Interviewer: The target is nicotinamide-nucleotide adenylyltransferase from Neoptera.

Target sequence: MELTKQEPKHRVILMSCGSYNPPTHMHFRMFERARDHLHSLGTHVVLGGVISPVNDAYAKSELAAGEHREEMLKCALHDSDWIRLSKWELRQKAWTRTRQSLQHHQTLLDEVVQGQAAANSNVDEEDLTWIPDVLRNGDTGDPSPVRIKLLCGGDLLESFATPGLWAEEDIEEIVGRYGLIVITRVGSNPYKFIYDSDILAKHLHNIHIVTEWIPNEVSSTRIRRALKRGESVKYLLHDSVLEYIYTYKIYNSKNPDHYQHTAKCCDAREFEGGLRETRPGGRLQDRPKGD

Starting minibinder: DDDDDDDDDDFDRFHRRFRGKSLSEIFKELFKEVKEAFRDDGDGDGDDEDRREREREAREVFQFAYLFSWDDDYEEFLEDYLRRFARRRR

Designer: All structures and outcomes here are model predictions, not experimental measurements.

Interviewer: The first step swaps F27R, in the binder's second helix. What happens?

Designer: It scores far below the starting design, our reference, and yields no reliable pose. F27 rests against the target's T162, G164 and L165, an uncharged loop patch that probably suits a ring better than a flexible, charged arginine.

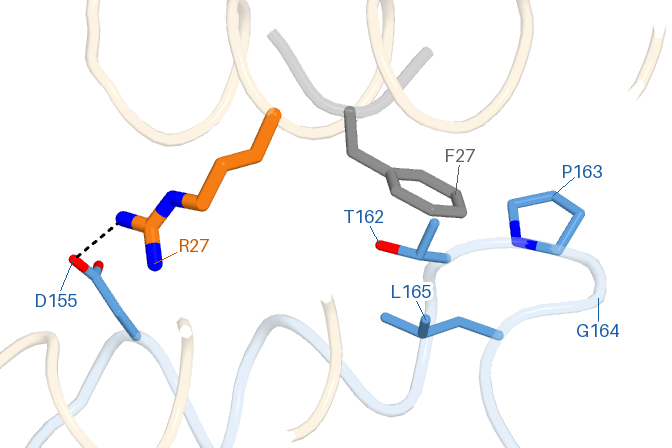
F27R beside target T162, G164 and L165, with the old side chain gray, the new one orange and target residues blue. In every panel, a dashed line is a polar contact in that particular model; the text goes by what most predictions agree on, which may be fewer bonds.

Interviewer: What about F77Y, in the fourth helix?

Designer: It scores level with the reference, which stays. Phenylalanine touches the target's S19, Y58 and A59, while tyrosine keeps only Y58, at no apparent cost.

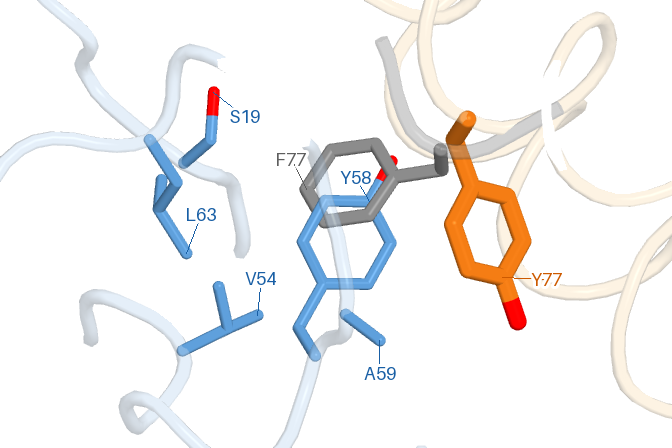
F77Y near target S19, Y58 and A59.

Interviewer: And Q63N with Y66L, both in the third helix?

Designer: That design is expected to be a much weaker binder, and its placement is uncertain. Q63 hydrogen-bonds to the backbone of target L165 and packs against W166, while Y66 covers target D155, L156, S159 and L165. Shorter asparagine may miss that backbone, but either swap could be responsible.

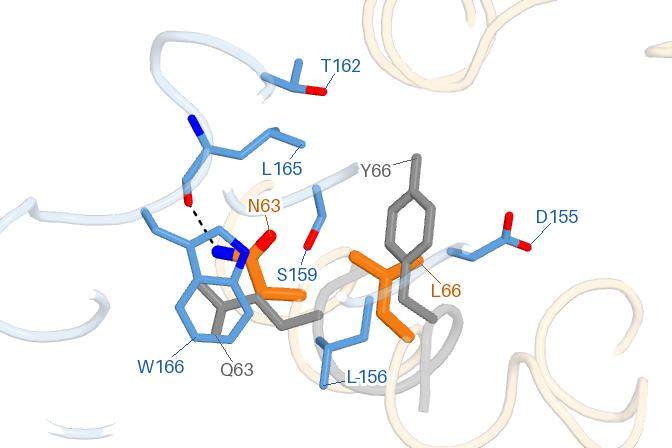
Q63N and Y66L near target D155, L156, L165 and W166.

Interviewer: How does E76D fare, in the fourth helix?

Designer: It ties with the reference and isn't kept. The shorter acid still forms a salt bridge with target R224, though it trades packing against target E62 for a close approach of like charges.

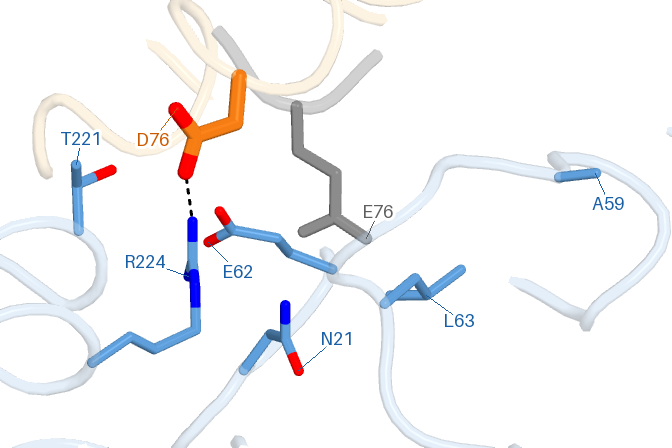
E76D near target E62 and R224.

Interviewer: D2E and D4N, in the first helix?

Designer: They score about the same, so the reference stands. D4 only grazes target R229, and neither new residue makes a lasting contact.

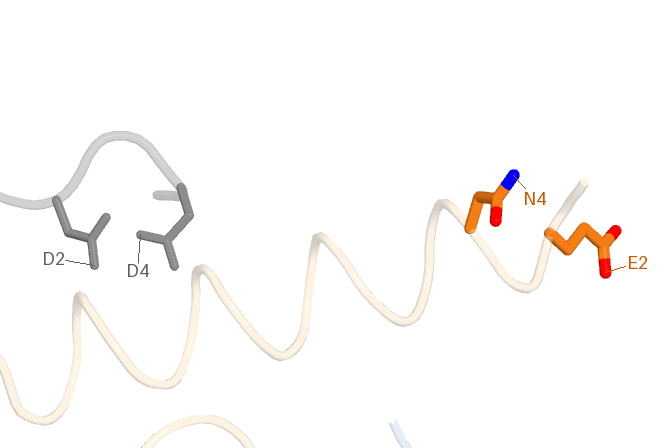
D2E and D4N, with the old binder overlaid on the new pose and no target residue near enough to draw.

Interviewer: Next, R59Y with L67M, in the third helix?

Designer: The pair scores below the reference. Tyrosine loses arginine's hydrogen bond to the backbone of target G164. Methionine extends beyond target L156 to T98 and L150, but the pose moves, and binder S24 loses its bond to target T162. I can't separate the two swaps' effects.

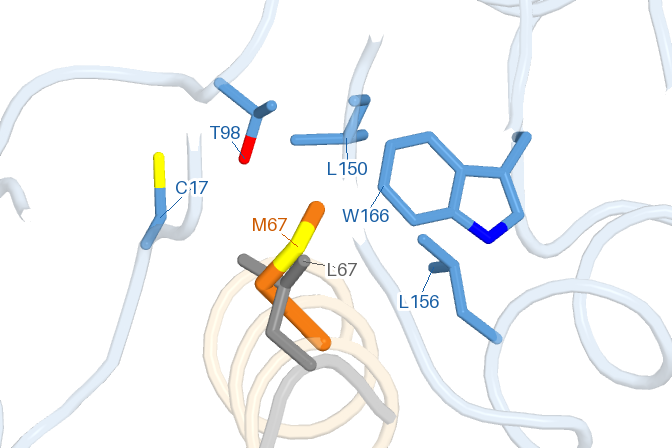
L67M near target T98, L150 and L156.

Interviewer: What does F77I do?

Designer: It scores on a par with the reference and is set aside. Isoleucine only brushes target Y58 and A59, and binder D80 loses its hydrogen bonds to target K60 and S61. This design seems to manage without the ring.

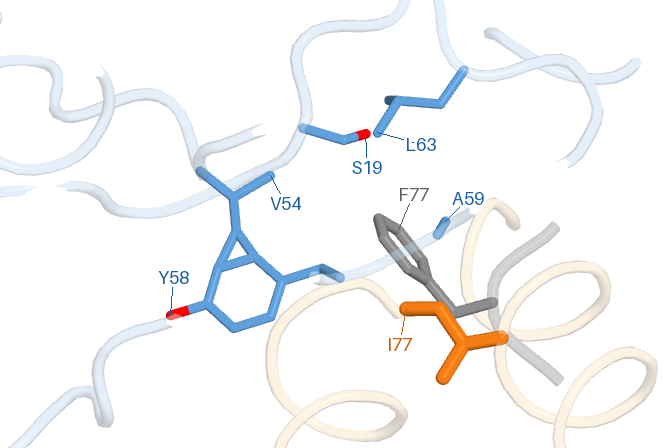
F77I near target Y58 and A59.

Interviewer: And Y66V?

Designer: This one is expected to be a stronger binder, and it becomes the reference. Valine gives up target L165 but retains D155, L156 and S159. Binder S22 and S24 now reach target E158, so the smaller side chain may let the second helix settle against the target.

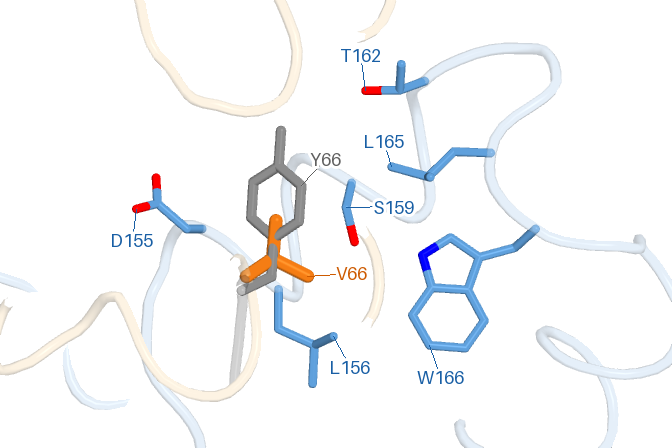
Y66V near target D155, L156, S159 and L165.

Interviewer: What if F77I is made with V66 in place?

Designer: Now it scores below the reference. Phenylalanine here touches only target Y58, and isoleucine exchanges that for K60. The contacts don't clearly explain the drop, but a swap tolerated in one design can cost something in another.

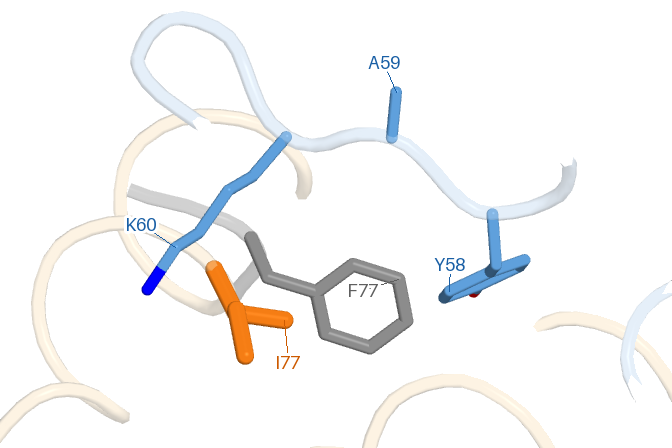
F77I near target Y58 and K60.

Interviewer: How about Q63R with E76Y?

Designer: Together they score far below the reference. Arginine preserves glutamine's contacts with target L165 and W166, while tyrosine forfeits the salt bridge to target R224. That loss is a plausible cause, though a new charge among hydrophobic residues could also hurt.

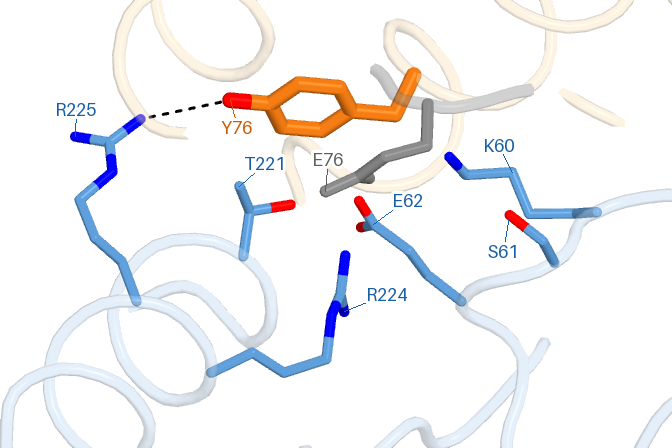
E76Y near target K60, E62 and R224.

Interviewer: F68A, late in the third helix, with F77W?

Designer: The result scores above the reference and replaces it. F68 lay against target G18 and V54, whereas A68 hydrogen-bonds through its backbone to target S19, perhaps because a small side chain allows a closer approach. W77 leaves target Y58 for A59, K60 and L63. Binder L23 also takes over from S22 and S24, packing against target E158, S159 and T162. The credit belongs to the pair.

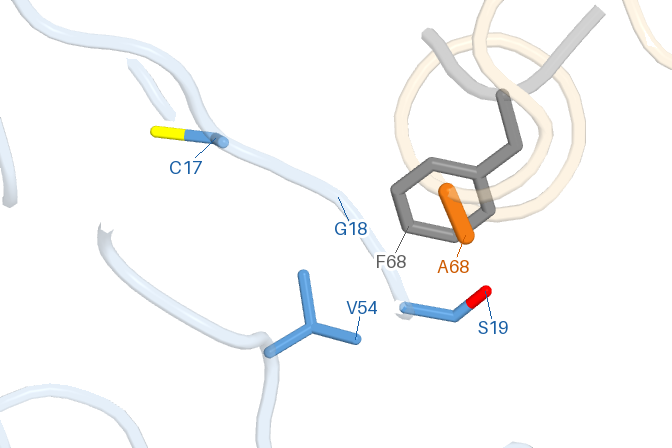
F68A near target G18, S19 and V54.

Interviewer: What comes of F27Y?

Designer: It scores even with the reference and isn't adopted. The ring still lies against target T162, G164 and L165. An added hydrogen bond to the G164 backbone brings no evident gain.

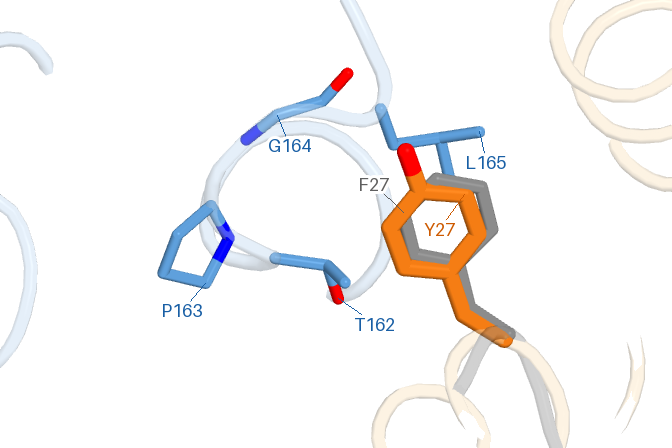
F27Y near target T162, G164 and L165.

Interviewer: And W70I, in the loop after the third helix?

Designer: It scores much the same, so tryptophan stays. W70 hydrogen-bonds to target S16 and C17 and fills a pocket lined by M26, H27, M30, L151, C152 and G153. Isoleucine loses those bonds but packs against target G18, Y20, H27 and M30, suggesting that hydrophobic filling is enough.

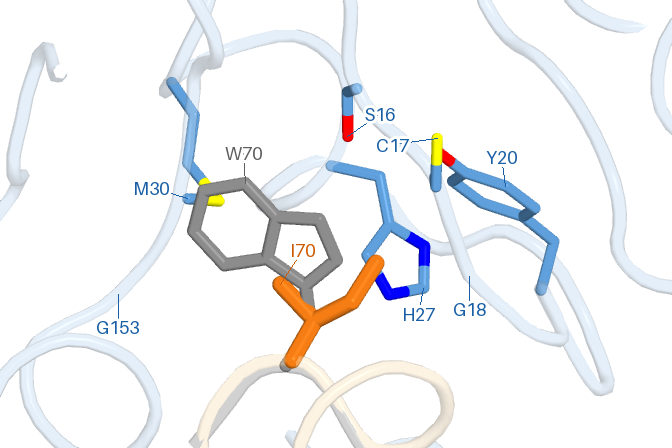
W70I near target G18, Y20, H27 and M30.

Interviewer: What about L23M with F27Y, both in the second helix?

Designer: I expect a much weaker binder than the reference. Both positions lose target T162, and methionine picks up D155. Binder D71 also loses its bonds to the backbone of target G154 and D155. Since F27Y alone changes little, suspicion falls on methionine or the combination.

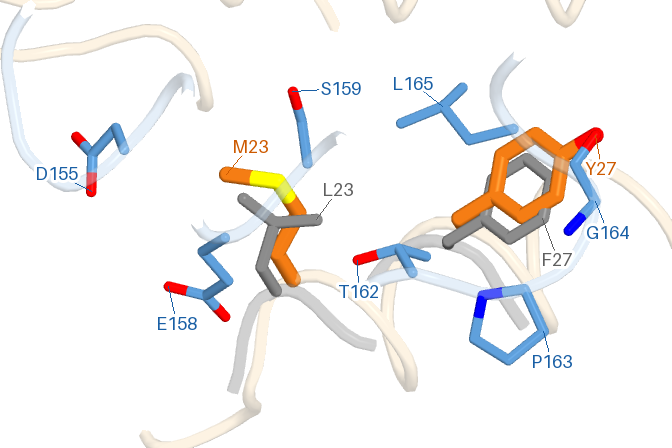
L23M and F27Y near target D155, E158, T162 and L165.

Interviewer: W70E?

Designer: It scores below the reference. Glutamate hydrogen-bonds to target S19, Y20 and H27 but abandons M26 and M30. Polar bonds probably can't repay burying a charge and losing the hydrophobic packing that isoleucine partly retains.

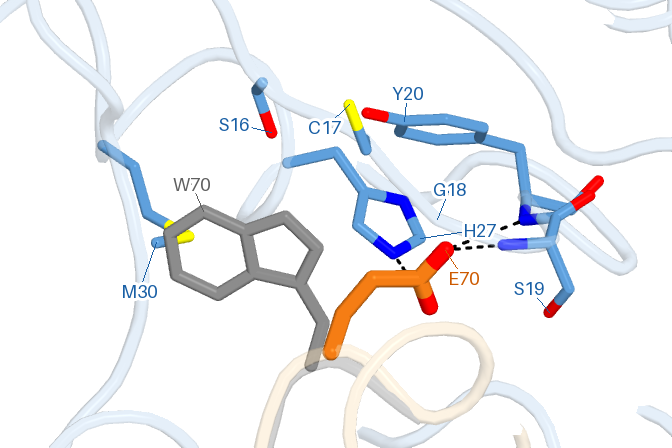
W70E near target S19, Y20, H27 and M30.

Interviewer: And L23M by itself?

Designer: It scores far below the reference, so this swap alone is enough to hurt. Methionine touches only target D155, losing E158, S159 and T162. The binder shifts, and its F27 comes off the target loop. Leucine's branched shape may hold this helix in position.

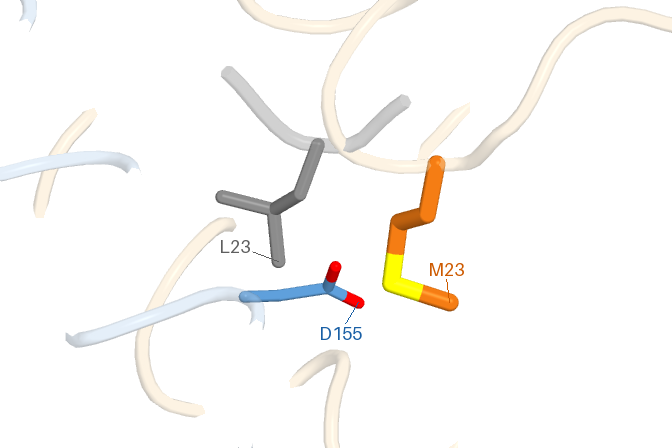
L23M near target D155, with the old binder overlaid on the new pose.

Interviewer: What about D71W, in the loop?

Designer: That is expected to be a far weaker binder. Despite the like charge nearby, D71 hydrogen-bonds to the backbone of target G154 and D155. Tryptophan loses those bonds and lies against target M26 and R185, while binder W70 loses S16, C17 and M26. The bulky ring probably crowds its neighbor.

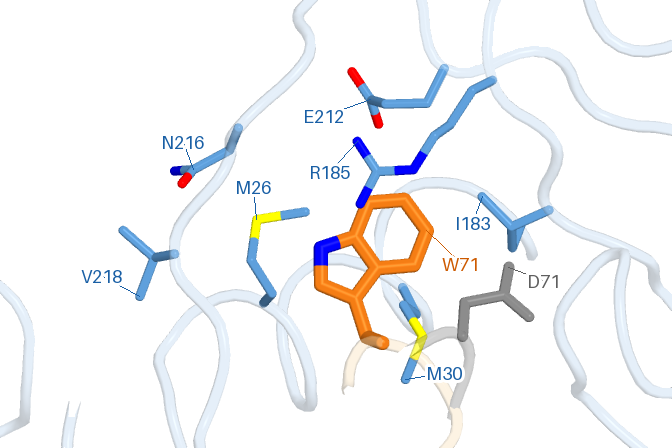
D71W near target M26, M30 and R185.

Interviewer: Which design comes out best overall?

Designer: The one carrying Y66V, F68A and F77W. It scores far above the start, with a confidently predicted interface.

Final sequence: DDDDDDDDDDFDRFHRRFRGKSLSEIFKELFKEVKEAFRDDGDGDGDDEDRREREREAREVFQFAVLASWDDDYEEWLEDYLRRFARRRR

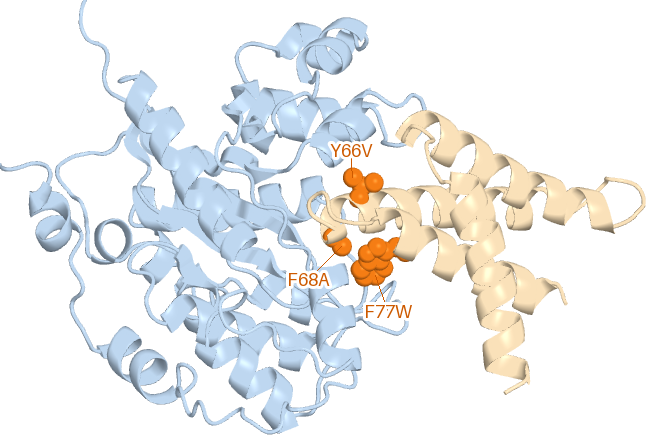
The final complex, with the target pale blue, the binder pale orange and side chains that differ from the start as orange spheres.

Interviewer: So what does this target want from a binder?

Designer: The predictions favor leucine at binder position 23 and an aromatic ring at 27, against the target stretch from E158 to L165. Along the third helix they favor compact valine at 66, and alanine at 68 paired with tryptophan at 77. Binder R59 and Q63 bond to the target backbone and seem worth keeping, though neither is changed alone.

In the binder's loop, 70 suits a hydrophobic side chain near target H27 and M30, and 71 suits aspartate against the backbone of target G154 and D155. At binder 76, either acid can pair with target R224. The predictions argue against methionine at 23, arginine at 27, glutamate at 70, tryptophan at 71 and, once V66 is present, isoleucine at 77.